Changing a nanobody against a HEPN domain protein, one residue at a time

The target is a HEPN domain-containing protein from the TACK group of archaea, and the sequence here may be a single domain of it. The site lies across helices and neighbouring loops that present a mixture of aromatic, aliphatic and charged side chains. The binder is a nanobody of 115 residues. Every structure and every shift in binding described here is computed, not measured.

Target sequence: MLDYNEFDRWFKSAKLTLESAKHDVSGGFYNWACFKSQQAAEFAVKAYFYGIGQPKTGHTISSLLNLLNAPQDLIDKAKYLDKLYVPTRYPDVWEEETPAYYYTKKEAEEAIKYAEEIIKYVEELWRMLSQKEKEREER

Starting nanobody: QVQLQESGGGLVQAGGSLRLSCAVSGISVDDVVMYWYRQAPGKQRELVAIILQFIAPSYADSAKGRFTISRDNTKNTVYLQMDNLKPEDTAVYYCNALRNGKHYWGQGTQVTVSS

Modelled complex:
């Protein structure tokens, strides 16, 4: 049985996070844009797992996509995003964001592009799964 | 209709603290990216902090270690706790919500830090 509410909650958060990343690029905050692109893709992939009632605790997008048998080119893009992860579990007094000047606009735009591709992939997987479930219930 | 209303500004001595509130109506704080900005006289508006669901907040360098952004979903309100205030923090503080490419602004609250 699919949990449409959990999928929608996490998937909405993924899309909102990516929207914030695009805004960061406009403001020149490329480090935030890179970080949020990684987070957006992670939320999207986790939304699928929440939607099928199999929540995952890992933070590595490529590992999660591998569990879904995603195409290798998409997994490679996820590996790019995995390197942009800034752990949110650092002690608050010790945590430092990588300054924006360490990242370029080009890197941030690439991160956003890869996150968009992963989000679209998850959306399509969910659409197909939801459609199969709906057809099964109509029998 | 989305509306944002800031409060909690005022006059405070250097080294003091203030807590700003941004009451949000017409939309849940879970459904928007929430920002705090500030604008000092004669200066451009600058970003202070960002909060959205599921992600650790982000802070401008001028705010790190002194300011804390937070949410209270039961009150549909976002806060900015400002500690160890400096005269350079004197500005009008604005909250902003982003959703679906649209920005919604509050009217601002004045913070004045005397030496």
């Amino acid at each position: 049985m699919l949990d449409y509410n959990e999928f929608d909650r996490w998937f909405k958060s993924a899309k909102l996070t990516l929207e914030s990343a695009k805004h960061d690029v406009s403001g020149g905050f490329y480090n935030w844009a890179c970080f949020k692109s990684q987070q957006a893709a992670e939320f999207a992939v986790k939304a699928y797992f929440y939607g099928i009632g199999q929540p995952k605790t890992g933070h590595t997008i490529s590992s999660l996509l591998n569990l879904l048998n995603a195409p290798q080119d998409l997994i490679d893009k996820a590996k790019y995003l995995d390197k942009l992860y800034v752990p949110t579990r650092y002690p608050d007094v010790w945590e430092e964001e990588t300054p924006a000047y360490y990242y370029t606009k080009k890197e941030a735009e690439e991160a956003i592009k890869y996150a968009e591709e992963i989000i679209k992939y998850v959306e399509e997987l969910w659409r197909m799964l939801s459609q199969k479930e709906k057809e099964r219930e109509e029998r | 209709q989305v509306q944002l209303q800031e409060s909690g500004g005022g006059l405070v001595q250097a080294g003091g603290s203030l807590r700003l509130s941004c009451a949000v109506s017409g939309i849940s704080v879970d459904d928007v990216v929430m920002y705090w900005y500030r604008q000092a006289p004669g200066k451009q508006r600058e970003l202070v902090a960002i909060i959205l669901q599921f992600i650790a907040p982000s802070y401008a360098d001028s705010a790190k270690g002194r300011f804390t952004i937070s949410r209270d979903n039961t009150k549909n309100t976002v806060y900015l706790q400002m500690d160890n205030l400096k005269p350079e923090d004197t500005a009008v503080y604005y909250c902003n919500a982003l959703r679906n490419g649209k920005h919604y602004w509050g009217q601002g609250t004045q913070v004045t830090v005397s030496s």

Residues are numbered sequentially along each chain, not by an antibody scheme. Each variant makes one change to the running best, which at first is the starting nanobody.

1. The binder's Phe54, in CDR2, rests against the target's Arg9, Trp10, Ser13 and Phe43. Is tryptophan in place of Phe54 a gain-of-affinity substitution? No, predicted affinity falls sharply. The variant yields no reliable bound structure. The larger indole may not fit among these target side chains, so Phe54 stays.

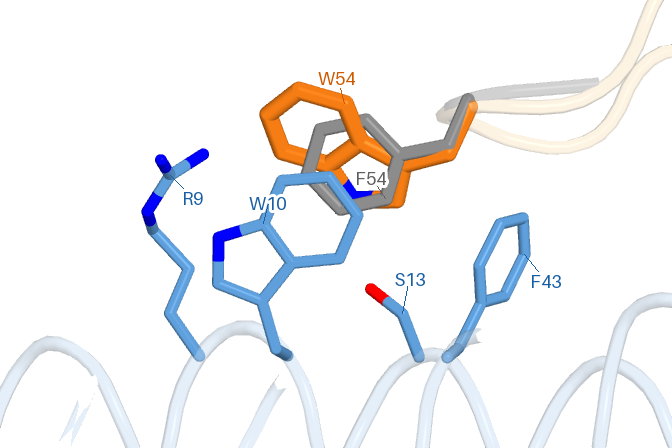
Tryptophan in place of Phe54, laid onto the earlier pose near Arg9, Trp10, Ser13 and Phe43, with the old side chain gray, the new one orange and target residues blue. The close-ups each come from a single predicted structure, whose polar contacts are dashed; only those that persist from model to model count as bonds in the text.

2. Leu98, in the binder's CDR3, lies against the target's Glu19 and His23. True or false: a variant with alanine in place of Leu98 binds about as well as the running best? False; it is predicted to bind worse, and its position on the target is uncertain. A methyl group probably cannot cover the histidine ring and the glutamate's carbon stem as leucine does.

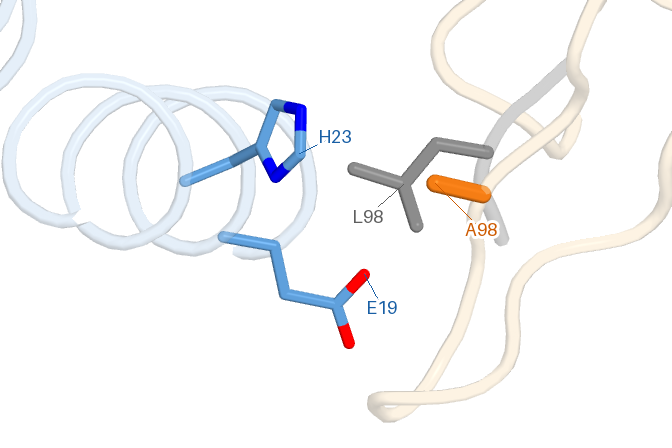
Alanine in place of Leu98, with the target's Glu19 and His23.

3. The binder still has Leu98 against the target's Glu19 and His23. Would you expect asparagine in place of Leu98 to loosen its hold? Yes, the modelled hold loosens greatly, and no convincing complex emerges. Asparagine is close to leucine in shape but polar. Taken with alanine, this suggests that the position needs both bulk and a nonpolar surface.

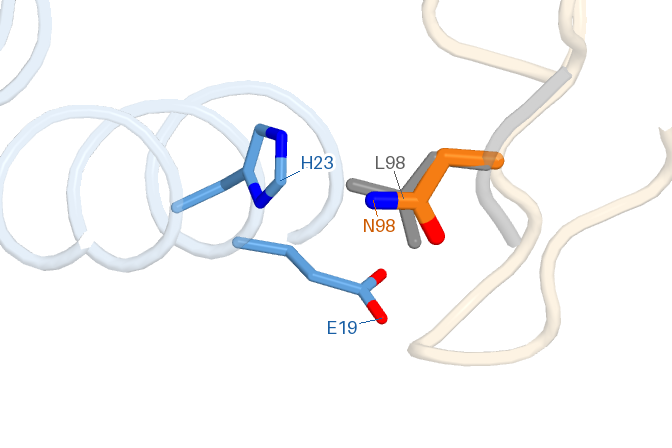
Asparagine in place of Leu98, laid onto the earlier pose beside the target's Glu19 and His23.

4. Gly101, also in CDR3, makes a backbone hydrogen bond to the target's Glu19. Were the binder to carry alanine in place of Gly101, how would it fare? It is predicted to be on par with the running best. Ala101 keeps the bond, which needs no side chain, and the added methyl seems neither to help nor to obstruct. The change is not carried forward.

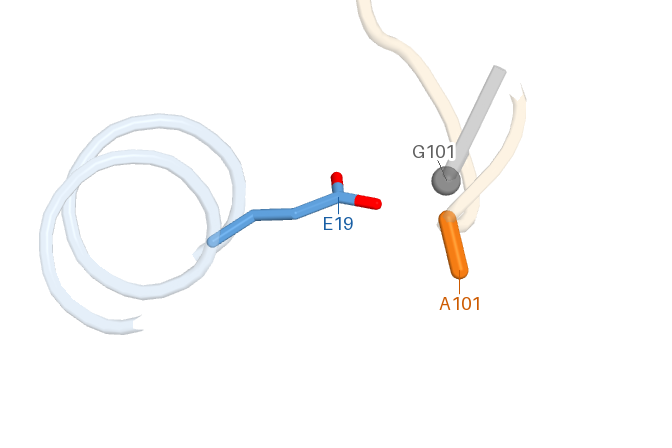
Alanine in place of Gly101, with the target's Glu19.

5. In CDR1, the binder's Val33 sits against the target's Leu16 and Ser20. Would a variant with threonine in place of Val33 bind less well than the running best? Yes, far less well in the prediction, with no dependable binding arrangement. Threonine keeps valine's shape but trades a methyl for a hydroxyl, which is probably costly to bury beside a leucine.

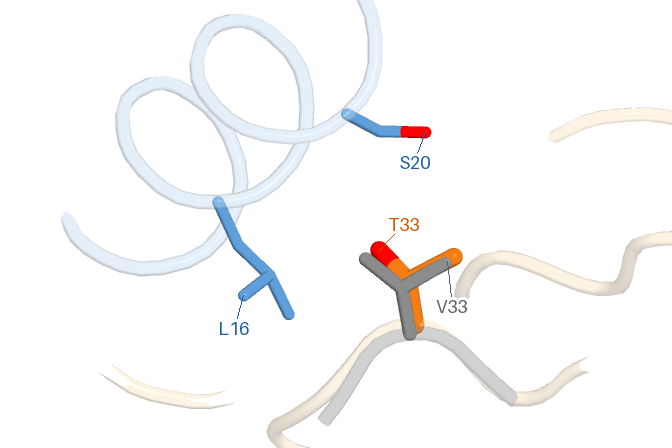
Threonine in place of Val33, laid onto the earlier pose near the target's Leu16 and Ser20.

6. Ser58, in CDR2, touches the target's Trp32. What happens to binding with glycine in place of Ser58? Computed binding drops steeply, and the nanobody cannot be placed with confidence. Glycine leaves no side chain to meet the tryptophan and may also make this stretch of backbone too flexible.

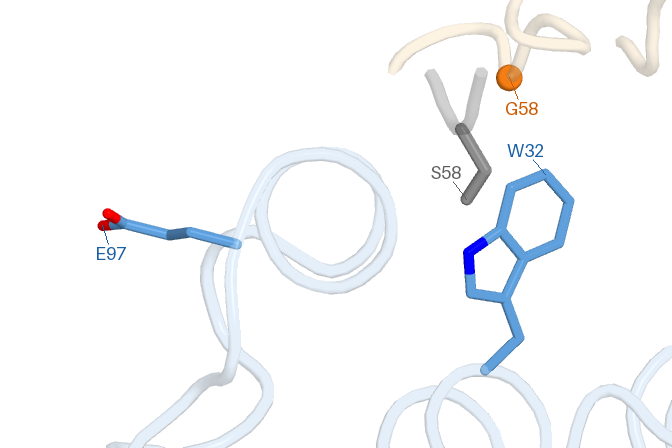
Glycine in place of Ser58, with the target's Trp32 and Glu97.

7. Ala56, in CDR2, has no consistent contact with the target. Does proline in place of Ala56 bring a gain in affinity? Yes, predicted affinity improves. Pro56 meets the target's Arg89, and the binder's Ile55 now reaches target Lys36, although binder His103 loses touch with target His23. Proline restricts the backbone and may hold CDR2 in a shape that suits the site. This variant becomes the running best.

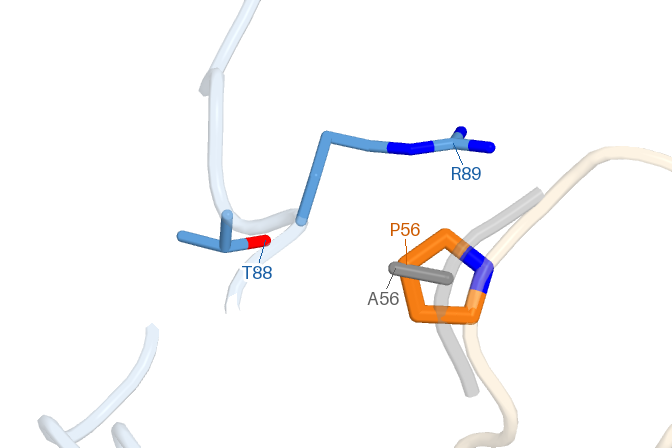
Proline in place of Ala56, with the target's Thr88 and Arg89.

8. The binder's Tyr59, at the end of CDR2, only grazes the target's Trp32. True or false: a variant with aspartate in place of Tyr59 and the running best bind about equally? False; the variant is predicted to bind far worse, and no trustworthy complex forms in the model. So faint a contact does not explain the loss. The tyrosine may support the nanobody's own structure, or a negative charge may be unwelcome here.

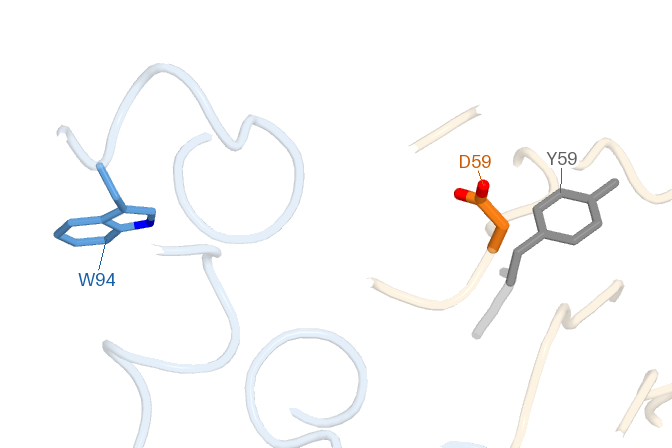
Aspartate in place of Tyr59, with the target's Trp94.

9. In the running best, Phe54 contacts the target's Trp10, Ser13 and Phe43. Would you expect leucine in place of Phe54 to loosen the binder's hold? No, it tightens the predicted hold. Leu54 keeps Ser13 and Phe43, though not Trp10. Nearby, binder Leu52 gains contact with target Leu16, and binder Gln53 forms a hydrogen bond to target Ser13. A smaller nonpolar side chain may let the loop settle closer, which would also fit the tryptophan result. Leu54 joins Pro56 in the new running best.

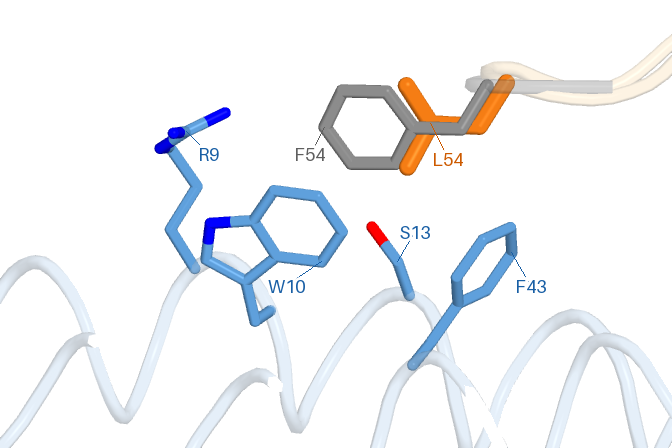
Leucine in place of Phe54, with the target's Arg9, Trp10, Ser13 and Phe43.

10. Leu52, in CDR2, now leans on the target's Leu16 and Thr17. Were the binder to carry valine in place of Leu52, how would it compare with the running best? It is expected to bind worse. Val52 retains Leu16 but loses Thr17, so a side chain one carbon shorter seems to lack the reach.

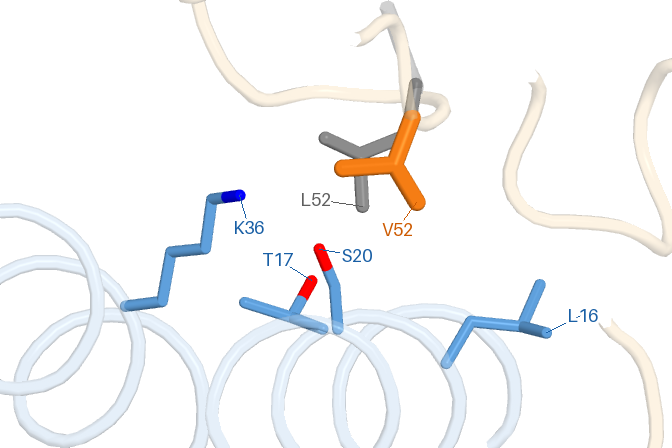
Valine in place of Leu52, with the target's Leu16, Thr17, Ser20 and Lys36.

11. The binder's Ile50, in CDR2, presses on the target's Trp32. Would a variant with threonine in place of Ile50 bind less well? Yes, less well according to the model. Thr50 leaves Trp32 and merely brushes target Lys36. Binder Tyr35 gains a hydrogen bond to target Ser20 and His103 returns to His23, but the salt bridge from binder Asp31 to target Lys12 disappears. The gains apparently cannot make up for losing that bridge and the nonpolar cover on the tryptophan.

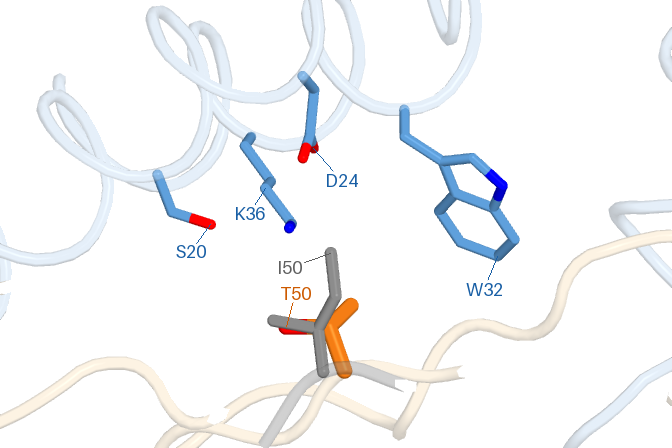
Threonine in place of Ile50, with the target's Ser20, Asp24, Trp32 and Lys36.

12. The binder's Leu54 lies against the target's Ser13 and Phe43. What happens to binding with isoleucine in place of Leu54? Predicted binding goes down. Yet Ile54 keeps those contacts and adds target Trp10, while binder Leu52 picks up target Ser20, so the contacts do not account for the result. Isoleucine is the same size as leucine but branches nearer the backbone, which may strain the loop.

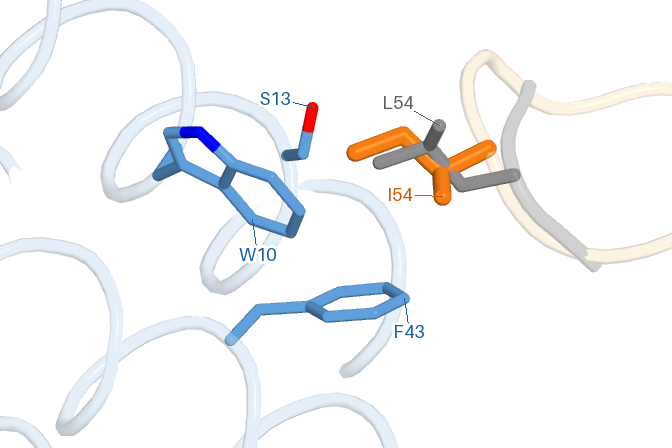
Isoleucine in place of Leu54, with the target's Trp10, Ser13 and Phe43.

13. Ile55, in CDR2, nestles against the target's Lys36, Gln39 and Phe43. Is aspartate in place of Ile55 a gain-of-affinity substitution? No, computed affinity is much reduced, and the bound arrangement becomes uncertain. Aspartate could in principle pair with the lysine, but losing nonpolar packing and burying a charge beside Phe43 probably cost more.

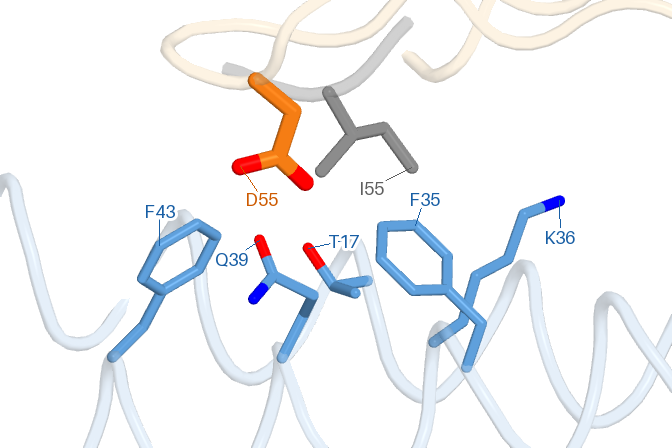
Aspartate in place of Ile55, with the target's Thr17, Phe35, Lys36, Gln39 and Phe43.

14. In the current running best, Pro56 makes no lasting contact with the target. True or false: a variant with leucine in place of Pro56 binds about equally well? False; it is predicted to bind far worse, even though Leu56 reaches the target's Pro91. Since proline outdoes both alanine and leucine, its value probably lies in shaping the backbone more than in added surface.

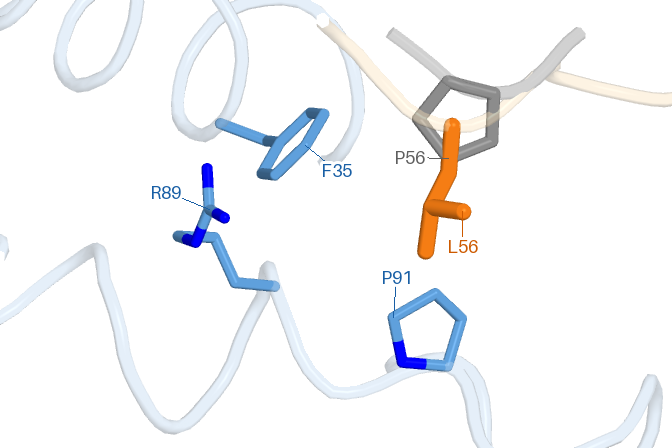
Leucine in place of Pro56, with the target's Phe35, Arg89 and Pro91.

15. The binder's Ser58 still touches the target's Trp32. Would you expect glutamine in place of Ser58 to loosen the hold? No, the modelled hold tightens. Gln58 lies against the target's Trp32, Lys36 and Trp94, and hydrogen-bonds to Lys36. Binder Pro56 meets target Val93 and His103 regains His23, while Leu52 lets go of Leu16. From glycine through serine to glutamine, greater reach seems to help, with the amide tip finding a polar partner. This variant becomes the running best.

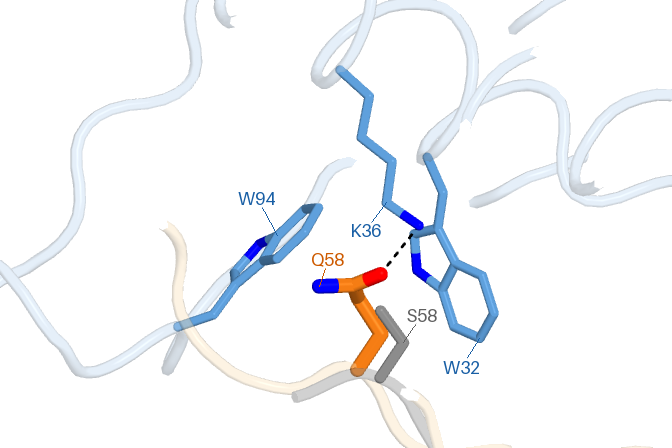
Glutamine in place of Ser58, with the target's Trp32, Lys36 and Trp94.

The best design overall carries Leu54, Pro56 and Gln58, all in CDR2. It is predicted to bind far better than the starting nanobody, and its interface is modelled with confidence.

Final nanobody: QVQLQESGGGLVQAGGSLRLSCAVSGISVDDVVMYWYRQAPGKQRELVAIILQLIPPQYADSAKGRFTISRDNTKNTVYLQMDNLKPEDTAVYYCNALRNGKHYWGQGTQVTVSS

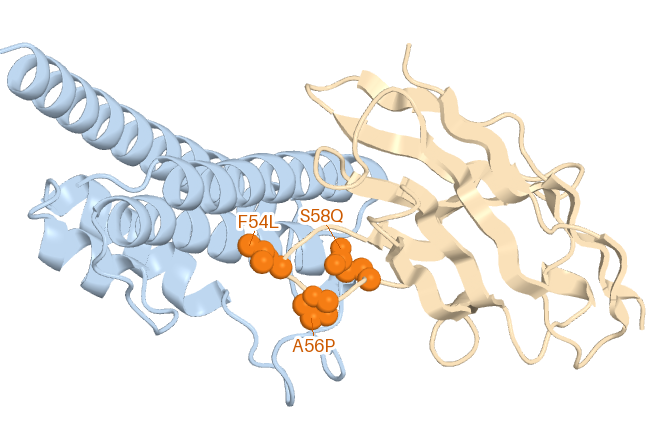
The whole final complex, with the target pale blue, the binder pale orange and the side chains that differ from the start shown as orange spheres.

What does this target want from a binder? The predictions favor a nonpolar centre, with the binder's Val33 on target Leu16 and Ser20, Ile50 on Trp32, Leu52 on Thr17, Ile55 on Lys36, Gln39 and Phe43, and Leu98 on Glu19. At binder position 54, facing Trp10, Ser13 and Phe43, they prefer leucine to aromatic rings or isoleucine. They also favor proline at 56, which ends up against the target's Asp92, Val93 and Trp94, and a long polar side chain such as glutamine at 58, spanning Trp32, Lys36 and Trp94.

Polar contacts complete the modelled interface. The binder's Asp31 and Lys64 form salt bridges with target Lys12 and Glu97, its Tyr37 hydrogen-bonds to His23, and the backbone of Asn100 and Gly101 binds Glu19. Of these binder positions only 101 is varied, and it tolerates alanine.

The predictions argue against polar or charged replacements at binder positions 33, 50, 55 and 98, shorter side chains at 52, 58 and 98, tryptophan at 54, leucine at 56 and aspartate at 59. Extra contacts alone do not ensure better predicted binding, as Ile54 and Leu56 show.